# A Nanobody on 5-Hydroxyisourate Hydrolase: Reading an Interface Swap by Swap

The target is 5-hydroxyisourate hydrolase from the yeast *Kluyveromyces dobzhanskii*, an enzyme of urate breakdown. The binder is a nanobody, a single antibody domain that grips mainly through three loops, CDR1, CDR2 and CDR3. Every structure and every binding effect described here is a computer prediction; nothing has been measured.

Target sequence: MENVTYPSRMEGKDTVSGKPAADVVCSVSELLLNDDNTDAGTVESEFQFALGKTNSDGRVTQWVFEPNPSERSRLRELGIIEQSANKLDWQVLKPGHYKIRFHVGKYFRQKKETSFFPFVDIVFEVSDTRHYHIPLLLSNFGYTTYRGS

Starting nanobody sequence: QVQLQESGGGTVQPGGSLKLSCSAAPESIDSILVIGWFRQAPGQEREFVAGIIWVNGRAYYADSVKGRFTISRDNAMNAVYLQMNSVKAEDTAVYYCAALRQGLRLRDEKDYDYWGQGTQVTVSS

This is the structural model for those sequences.
């Protein structure tokens, strides 16, 4: 890298074990809200454009975009640029509304544990191009998120 | 370990259709990120055909099969299907189901950890 710079840091921590939540699959979607009040808006459409998995530190440092041909221009609008043949780089998190989905149910099933949550969705607004940190502090029956950094 | 079983291969006429299936053992499916199909014609390198992200069903295709092949999943059966339509002579190959667990290059065979034994598809008049 240096790492291909992810414009925002998504992180999971398993608060029951006190360890990073490794191997949690997550996805990022652009949301289009259907009214003039984005704070309480109805989701008109959702475009999932990125897939990730937390590493041994509980962080997503690499994203999978792998667009179909019809999706390439839309990824470019989201700030994901082709650097070379078949290599996409997420250069900036554009302002807008997004959702990250953490597949925590799958995570706990792999540990042979039960969880209240099949997945956890965090919807957030980006109002500028700074780097955002989106943590998930996770237990089997509870979670906490906040805007870090 | 991930165990994959392909089925559905056979002979089909040009312009026809064929459906391939790939099943995974239930206990192994939670470790899989992508299930993909690759193919190898005689004397050629193995090439990517299509792949699907297990948890959400998002599909990826090689340009050579775009619009003709469709990959789908069945969560209840732990199965992935490759619907092959408008087949051409060039589609004749052994088709392999493969599972990607750790890698991030979804179209690169080197990132796929587990492979089925293959099923023959022959397009002939």
């Amino acid at each position: 890298m240096e790492n291909v710079t992810y414009p925002s840091r998504m992180e999971g921590k398993d608060t029951v074990s006190g360890k990073p939540a490794a191997d949690v699959v997550c996805s990022v979607s652009e949301l289009l809200l259907n009214d003039d009040n984005t704070d309480a808006g109805t989701v008109e459409s959702e475009f999932q454009f990125a897939l990730g998995k937390t590493n041994s530190d509980g962080r997503v440092t690499q994203w999978v975009f792998e667009p179909n041909p019809s999706e390439r221009s839309r990824l470019r609008e989201l700030g994901i640029i082709e650097q070379s043949a078949n290599k996409l780089d997420w250069q900036v998190l554009k302002p807008g509304h997004y959702k990250i989905r953490f597949h925590v149910g799958k995570y706990f099933r792999q540990k042979k544990e039960t969880s209240f949550f099949p997945f956890v969705d965090i919807v957030f607004e980006v109002s500028d191009t700074r780097h955002y940190h989106i943590p998930l502090l996770l237990s089997n029956f509870g979670y906490t998120t906040y805007r870090g950094s | 370990q991930v165990q994959l079983q392909e089925s559905g291969g056979g002979t089909v006429q040009p312009g026809g259709s064929l459906k391939l299936s790939c099943s995974a053992a239930p206990e192994s499916i939670d470790s899989i990120l992508v299930i993909g199909w690759f193919r190898q014609a005689p004397g050629q390198e193995r090439e990517f055909v299509a792949g699907i992200i297990w948890v959400n069903g998002r599909a990826y295709y090689a340009d050579s099969v775009k619009g003709r092949f469709t990959i789908s999943r069945d969560n209840a059966m732990n199965a992935v299907y490759l619907q092959m339509n408008s087949v051409k002579a060039e589609d004749t190959a052994v088709y392999y189901c493969a599972a990607l667990r750790q890698g991030l290059r979804l179209r690169d065979e080197k990132d796929y950890d587990y492979w089925g034994q293959g099923t023959q598809v022959t397009v002939s008049s």

Residues are numbered sequentially along each chain, so nanobody positions may differ from standard antibody schemes.

## The starting complex

The nanobody covers a surface built from several pieces of the target: strand residues Val25, Gln48, Leu51, Gly52 and Lys53, the loop from Val64 to Asn68, the helix that follows it, and a second helix carrying Lys106, Arg109 and Gln110.

In CDR1, the binder's Asp30 forms a salt bridge with target Arg109, and its backbone hydrogen-bonds to Lys106 and Gln110. Binder Leu33 rests against Val25 and Leu51. In CDR2, Ile53 also meets Leu51, Val55 lies against His103 and Lys106, and Asn56 hydrogen-bonds to Gln48. Arg58 pairs with Glu71 and Tyr60 sits over Glu66. In CDR3, the backbone of Arg101 hydrogen-bonds to Lys53, Leu104 and Leu106 cover Val64 and its neighbors, and Arg107 forms a salt bridge with Glu66.

Each mutant below is compared with the baseline, meaning the best design so far.

## CDR1 and CDR2 across the strands and helices

The first mutant is p.Ser31Asn, in CDR1. It is predicted to leave the stability of the complex about unchanged, and the baseline stays as it is. Ser31 has only light contact with target Lys106 and Gln110; Asn31 keeps a light contact with Lys106 alone. Neighboring Asp30 loses its backbone hydrogen bond to Lys106, a loss that evidently costs little in the prediction.

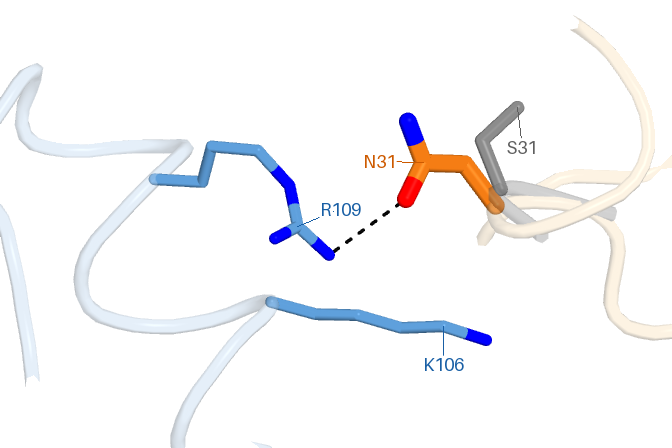
Close-up of p.Ser31Asn with target Lys106 and Arg109; the old side chain is gray, the new one orange and the target's residues blue, with the old binder laid onto the new pose. Only one of the repeated predictions is pictured each time, with dashes for its possible hydrogen bonds; the discussion ignores those that don't recur across predictions.

The next mutant, p.Ile53Leu, is in CDR2. It ranks far better in the prediction and becomes the new baseline. Ile53 leans on target Leu51, whereas Leu53 makes only a light contact with Gln48. The visible gains lie nearby: binder Arg58 and Tyr60 both engage Gln48, and the backbone of Tyr61 hydrogen-bonds to Asn68. Since both side chains are greasy and equal in size, the benefit probably comes from how the neighbors settle, though the contacts do not prove it.

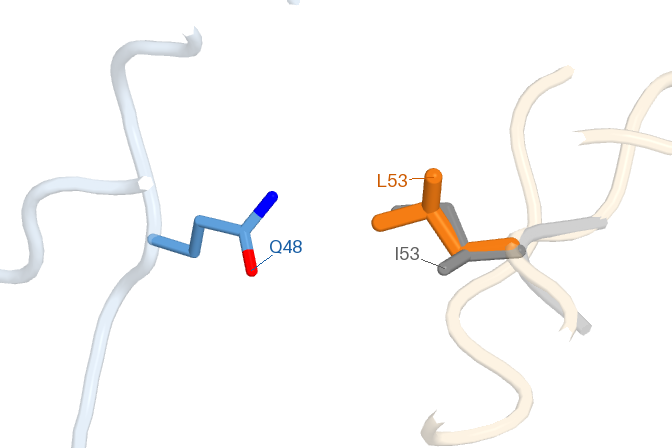
Close-up of p.Ile53Leu with target Gln48, the old binder laid onto the new pose.

Now p.Asp30Gly + p.Leu53Phe + p.Tyr60Asp, one swap in CDR1 and two in CDR2. This mutant is predicted to destabilize the complex strongly, so the baseline stands. In the baseline, Asp30 holds Arg109 through a salt bridge, Leu53 lightly meets Gln48, and Tyr60 hydrogen-bonds to Gln48 while covering Glu66. The model finds no placement it can trust for the mutant. One plausible contributor is charge: Gly30 cannot pair with Arg109. The three swaps cannot be separated.

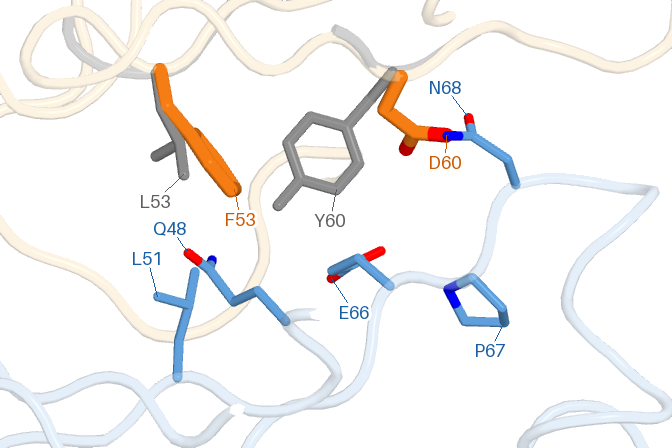
Close-up of p.Leu53Phe and p.Tyr60Asp with target Gln48, Leu51, Glu66, Pro67 and Asn68, the variant laid onto the earlier design's pose.

The mutant p.Arg58Ala tests one CDR2 position alone. It ranks far worse in the prediction and is not kept. The side chain of Arg58 hydrogen-bonds to the backbone of target Gln48, lies against that residue, and forms a salt bridge with Glu71. Alanine is small and uncharged, so it can supply none of this, which likely explains why the modelled complex has no dependable pose.

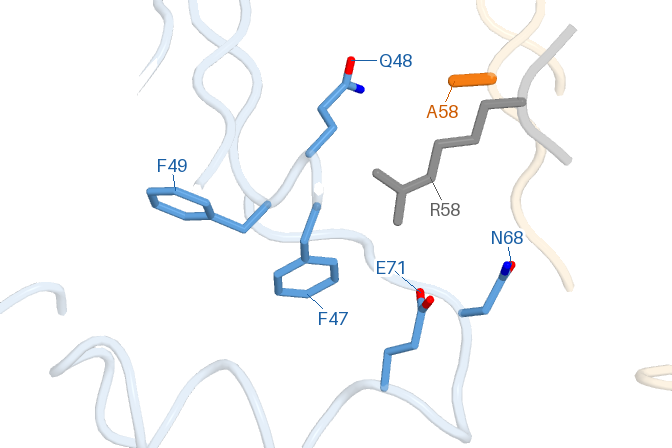
Close-up of p.Arg58Ala with target Phe47, Gln48, Phe49, Asn68 and Glu71.

## CDR3 on the Glu66 loop

The mutant p.Arg107His moves to CDR3. It is predicted to destabilize the complex by a large margin, and the baseline is retained. Arg107 is a busy residue: it forms a salt bridge with target Glu66, hydrogen-bonds to the backbone of Pro67, and hydrogen-bonds to Asn68. With His107 the predicted placement becomes unreliable. Histidine is shorter and often uncharged, so it is probably a weaker partner for Glu66.

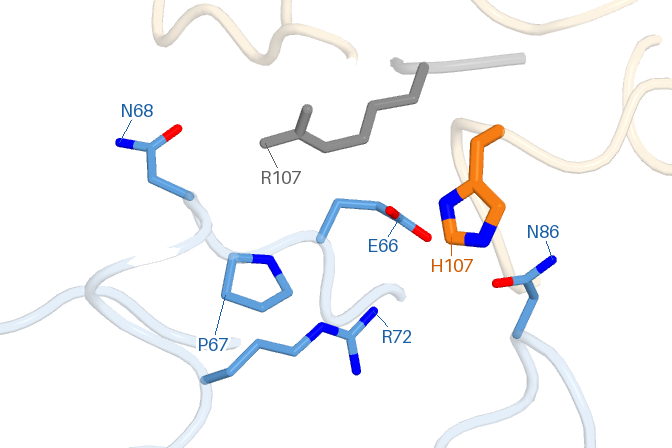
Close-up of p.Arg107His with target Glu66, Pro67, Asn68, Arg72 and Asn86.

Next comes p.Leu53Ile + p.Leu104Phe + p.Arg107Asp, which restores the starting residue at 53 and changes two CDR3 positions. It ranks far worse in the prediction, and none of it is carried forward. Baseline Leu104 nestles among target Leu51, Gly52, Lys53 and Val64, while Arg107 grips Glu66. No trustworthy pose emerges for the mutant. Asp107 would set a negative charge near the negative Glu66, a likely source of repulsion, but the shares of the other two swaps remain unknown.

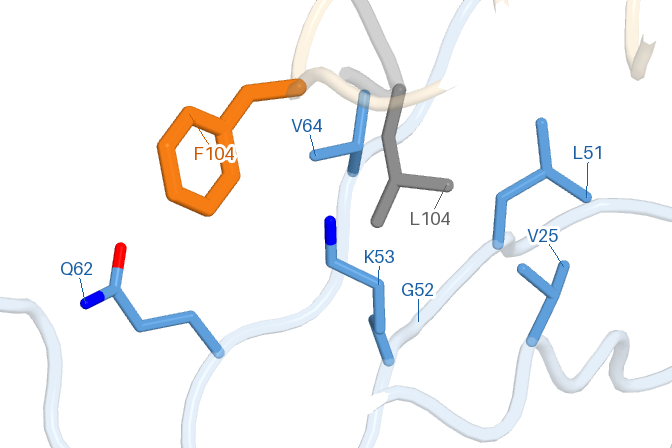
Close-up of p.Leu104Phe with target Val25, Leu51, Gly52, Lys53, Gln62 and Val64, the variant laid onto the earlier design's pose.

The mutant p.Leu106Phe changes a single CDR3 residue. It ranks worse in the prediction, a plain loss rather than a large one, and the baseline is unchanged. Both Leu106 and Phe106 lie against target Glu66, so the direct contact survives. What disappears is the contact between binder Tyr60 and the same Glu66. The larger phenylalanine may compete with Tyr60 for that spot.

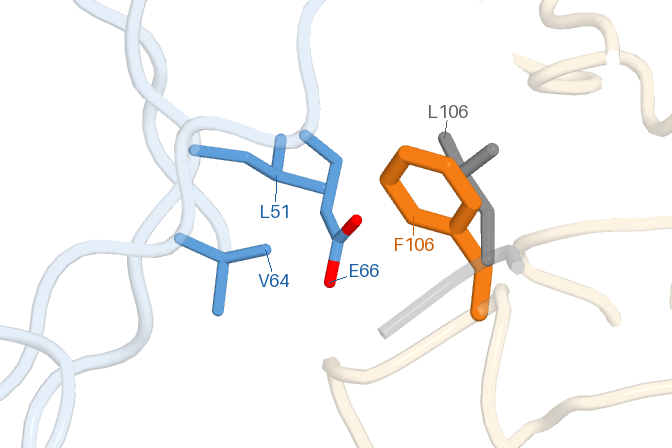
Close-up of p.Leu106Phe with target Leu51, Val64 and Glu66.

## CDR1 at Lys106, with CDR2 alongside

The mutant p.Ser31Gly returns to CDR1. It is predicted to destabilize the complex strongly, and the baseline keeps Ser31. There, the backbone of Ser31 hydrogen-bonds to target Lys106. For Gly31 the model reaches no credible pose. Glycine removes only a small side chain, and the lost bond ran through the backbone, so the contacts do not fully explain so large an effect.

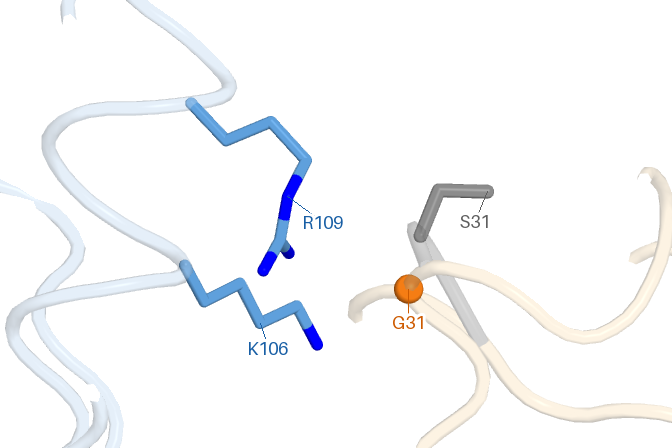
Close-up of p.Ser31Gly with target Lys106 and Arg109.

The mutant p.Ile32Thr + p.Val55Leu + p.Tyr60Phe spans CDR1 and CDR2. It ranks far worse in the prediction and is set aside. Ile32 touches target Lys106 lightly, and Thr32 has no lasting contact. Leu55 still meets His103, as Val55 does. Phe60 still covers Glu66 but loses the hydrogen bond to Gln48, as expected for a ring without a hydroxyl. The binder also shifts: Ala59 and Tyr61 lose their backbone hydrogen bonds to Asn68, and Arg58 leaves Gln48 for Glu66. No single swap can be blamed.

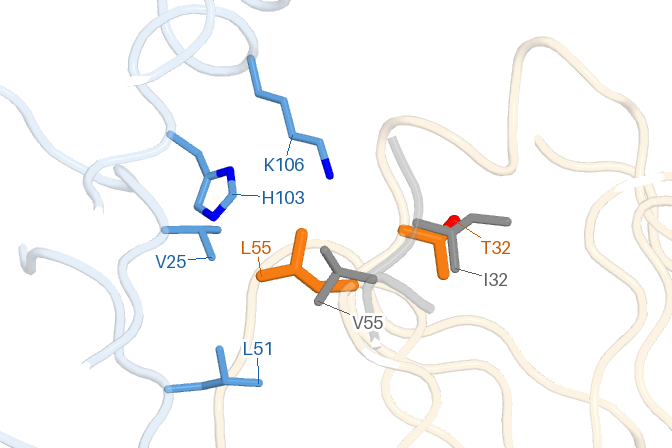
Close-up of p.Val55Leu and p.Ile32Thr with target Val25, Leu51, His103 and Lys106, the old binder laid onto the new pose.

## CDR2 and CDR3 along Gln48 and Lys53

Here the mutant is p.Asn56Asp + p.Arg58Lys + p.Gln102Asn. It ranks better in the prediction, and all three swaps enter the baseline. Lys58 reproduces the contacts of Arg58: the hydrogen bond to the backbone of target Gln48 and the salt bridge with Glu71. Asn102 keeps the backbone hydrogen bond to Lys53. The visible novelty is Asp56, which lightly touches the target's Arg101 as well as Gln48. Opposite charges there may help, but the gain belongs to the trio.

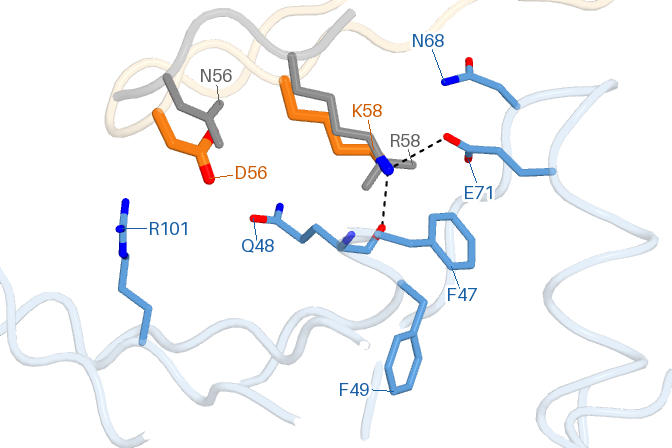
Close-up of p.Arg58Lys and p.Asn56Asp with target Phe47, Gln48, Phe49, Asn68, Glu71 and Arg101.

The mutant p.Ser31Asn + p.Arg101Ser + p.Asn102Arg joins CDR1 to CDR3. It is predicted to stabilize the complex further, and again all three swaps are carried forward. Asn31 gives up the backbone hydrogen bond to target Lys106 for light contacts with Lys106 and Gln110. The binder's own Arg101 sits near Lys106; Ser101 instead brushes Lys53. Arg102 retains the backbone hydrogen bond to Lys53, and the backbone of Leu106 gains one to Glu66. Removing a positive charge from beside Lys106 may ease repulsion, though the three effects are not isolated.

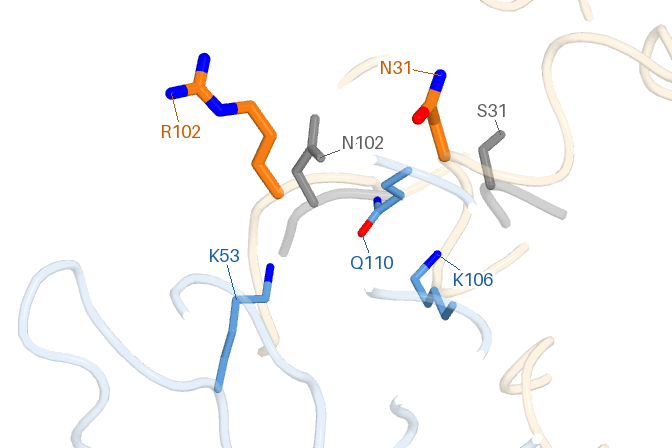
Close-up of p.Asn102Arg and p.Ser31Asn with target Lys53, Lys106 and Gln110.

Against this new baseline comes p.Asp56Glu + p.Tyr60Val + p.Arg107Lys. It ranks far worse in the prediction and is dropped. Glu56 actually gains contacts, hydrogen-bonding to target Ser27 and His103. Meanwhile Val60 loses steady contact with the target, and Lys107 only grazes Glu66, where Arg107 had a salt bridge and several hydrogen bonds. The binder shifts, and the backbones of Asp30 and Ile32 let go of Lys106. Valine is much smaller than tyrosine, which may explain the empty place at 60, but the blame is shared.

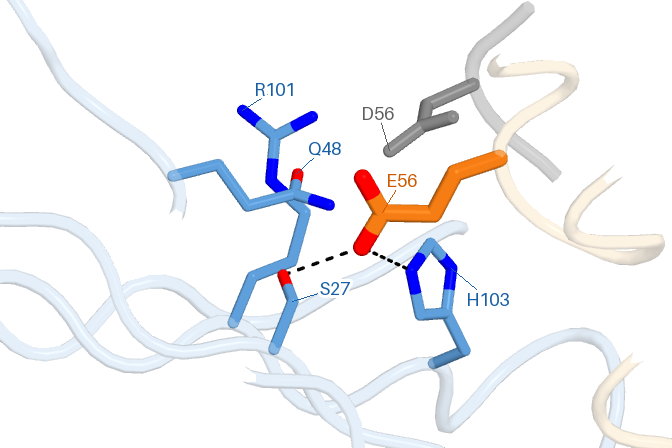
Close-up of p.Asp56Glu with target Ser27, Gln48, Arg101 and His103.

## All three loops around the Glu66 edge

The mutant p.Tyr60Asn + p.Arg102Pro + p.Leu106His is predicted to destabilize the complex strongly, leaving the baseline in place. Tyr60 and Leu106 both cover target Glu66, and the backbones of Leu106 and Arg102 hydrogen-bond to Glu66 and Lys53. The mutant yields no pose worth reading. Asn60 lacks tyrosine's broad ring, a probable but unisolated handicap.

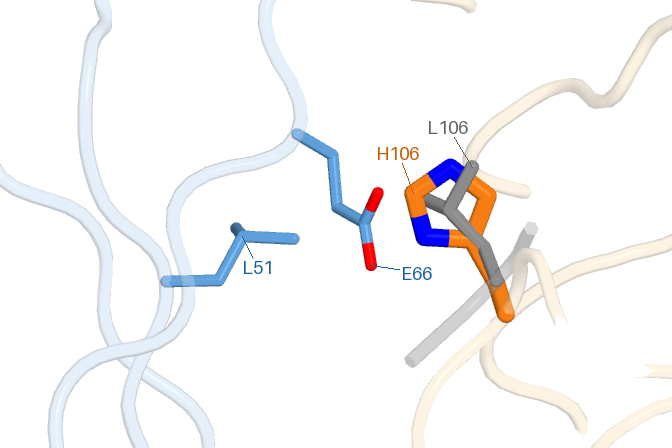
Close-up of p.Leu106His with target Leu51 and Glu66, the variant laid onto the earlier design's pose.

Next is p.Ala59Thr + p.Arg102Gln + p.Leu104Gly. It ranks far worse in the prediction, and the baseline holds. Thr59 loses the backbone hydrogen bond to target Asn68, and Gln102 replaces its bond to Lys53 with light touches. Leu104 covers Gly52, Lys53 and Val64; Gly104, having no side chain to do so, makes only a backbone hydrogen bond with Trp63. The pose moves, and Lys58 loses its hydrogen bond to the backbone of Gln48. New contacts from Leu33 to Leu51 and Val64 do not compensate in the prediction.

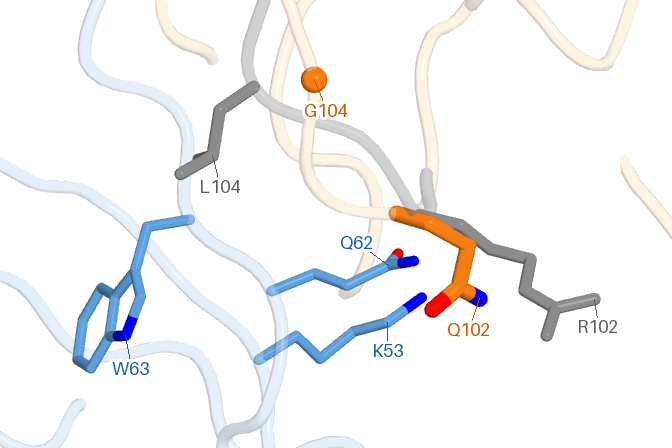
Close-up of p.Leu104Gly and p.Arg102Gln with target Lys53, Gln62 and Trp63, the old binder laid onto the new pose.

The mutant p.Asn31Ser + p.Lys58Arg + p.Arg102Gln restores three residues of the starting design. It is predicted to be far less stable than the baseline and is rejected. Arg58 keeps both the hydrogen bond to the backbone of target Gln48 and the salt bridge with Glu71. Gln102, however, loses the backbone bond to Lys53, while the backbone of Ser31 picks one up. CDR1 shifts with it, and Asp30 and Ile32 lose their backbone bonds to Lys106. The contacts do not show which swap starts the slide.

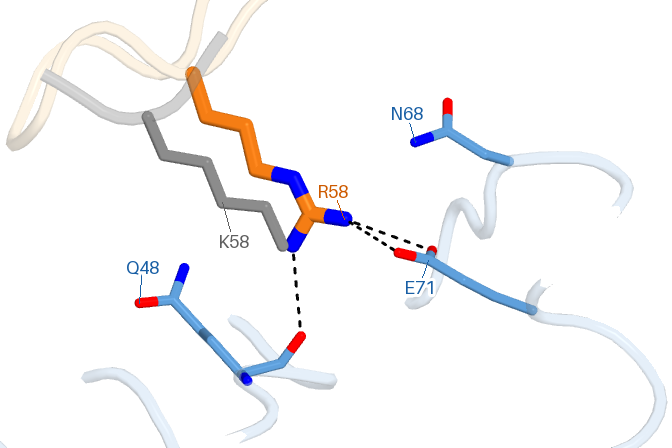
Close-up of p.Lys58Arg with target Gln48, Asn68 and Glu71.

In p.Leu33Val + p.Asp56Asn + p.Tyr60Leu, one CDR1 and two CDR2 residues change. The mutant ranks far worse in the prediction and is not adopted. Baseline Leu33 rests on target Val25, Asp56 lies near Gln48, and Tyr60 covers Glu66. The model cannot place the mutant with confidence. Val33 and Leu60 are both smaller than the residues they replace, so poorer coverage is a reasonable guess.

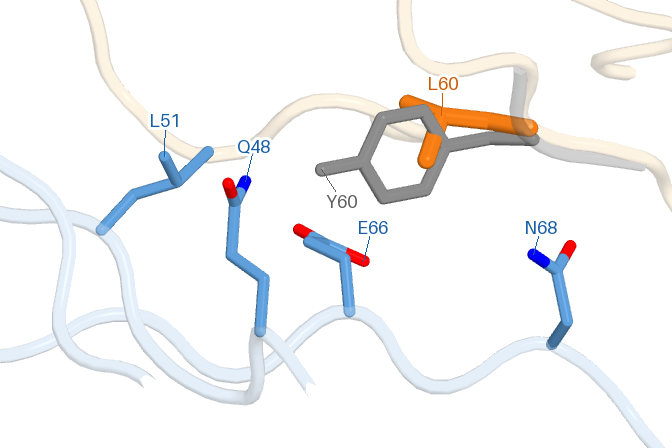
Close-up of p.Tyr60Leu with target Gln48, Leu51, Glu66 and Asn68, the variant laid onto the earlier design's pose.

The mutant p.Lys58Arg + p.Arg102Asn + p.Leu104Tyr ranks worse in the prediction, by a plain rather than a large margin, and the baseline survives. Arg58 keeps its hydrogen bond to the backbone of target Gln48 but loses the salt bridge with Glu71. Asn102 touches Lys53 only lightly. Tyr104 leaves Gly52, Lys53 and Val64 to lie on Gln62; its larger, more polar side chain probably suits the old site less well. CDR1 shifts here too, trading its backbone bonds to Lys106 for one from Asn31 to Lys53.

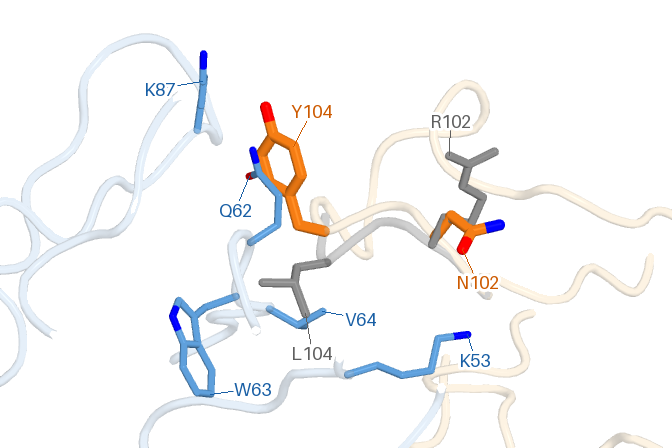
Close-up of p.Leu104Tyr and p.Arg102Asn with target Lys53, Gln62, Trp63, Val64 and Lys87, the old binder laid onto the new pose.

## The final complex

The best design overall is therefore the baseline carrying Asn31, Leu53, Asp56, Lys58, Ser101 and Arg102. It ranks far better than the starting design in the prediction, and its modelled interface is confident.

Final nanobody sequence: QVQLQESGGGTVQPGGSLKLSCSAAPESIDNILVIGWFRQAPGQEREFVAGILWVDGKAYYADSVKGRFTISRDNAMNAVYLQMNSVKAEDTAVYYCAALSRGLRLRDEKDYDYWGQGTQVTVSS

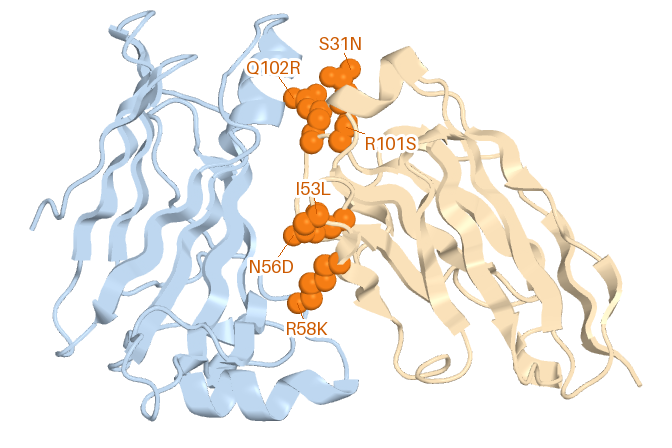
The whole final complex, with the target in pale blue, the binder in pale orange, and the side chains that differ from the start as orange spheres.

## What this target wants from a binder

The predictions favor a binder that matches charge at the edges and keeps fitted, greasy side chains between them. The firmest lessons come from swaps made alone. Position 58 needs a long, positive side chain to reach Gln48 and Glu71: alanine fails, while arginine and lysine both serve in baselines. Position 107 favors arginine against Glu66, since histidine alone is far worse; lysine and aspartate appear only in losing groups. Position 53 favors leucine over isoleucine. Position 106 favors leucine over phenylalanine, and position 31 tolerates serine or asparagine but not glycine.

Other lessons are softer because swaps came together. Tyr60 looks valuable over Glu66: aspartate, phenylalanine, valine, asparagine and leucine all sit in losing groups. Leu104 likewise outlasts phenylalanine, glycine and tyrosine. Asp30 suits Arg109, and Asp56 arrives with a winning group near the target's Arg101. Position 102 matters mainly for its backbone bond to Lys53; arginine is in the best design, but glutamine and asparagine also serve in earlier baselines.

What to avoid, on these predictions, is negative charge facing Glu66, loss of the positive charge facing Glu71, and trimming or enlarging the leucines that cover the strands and the Val64 loop. A new contact is also no guarantee: several mutants gain some and still rank worse, often as CDR1 lets go of Lys106.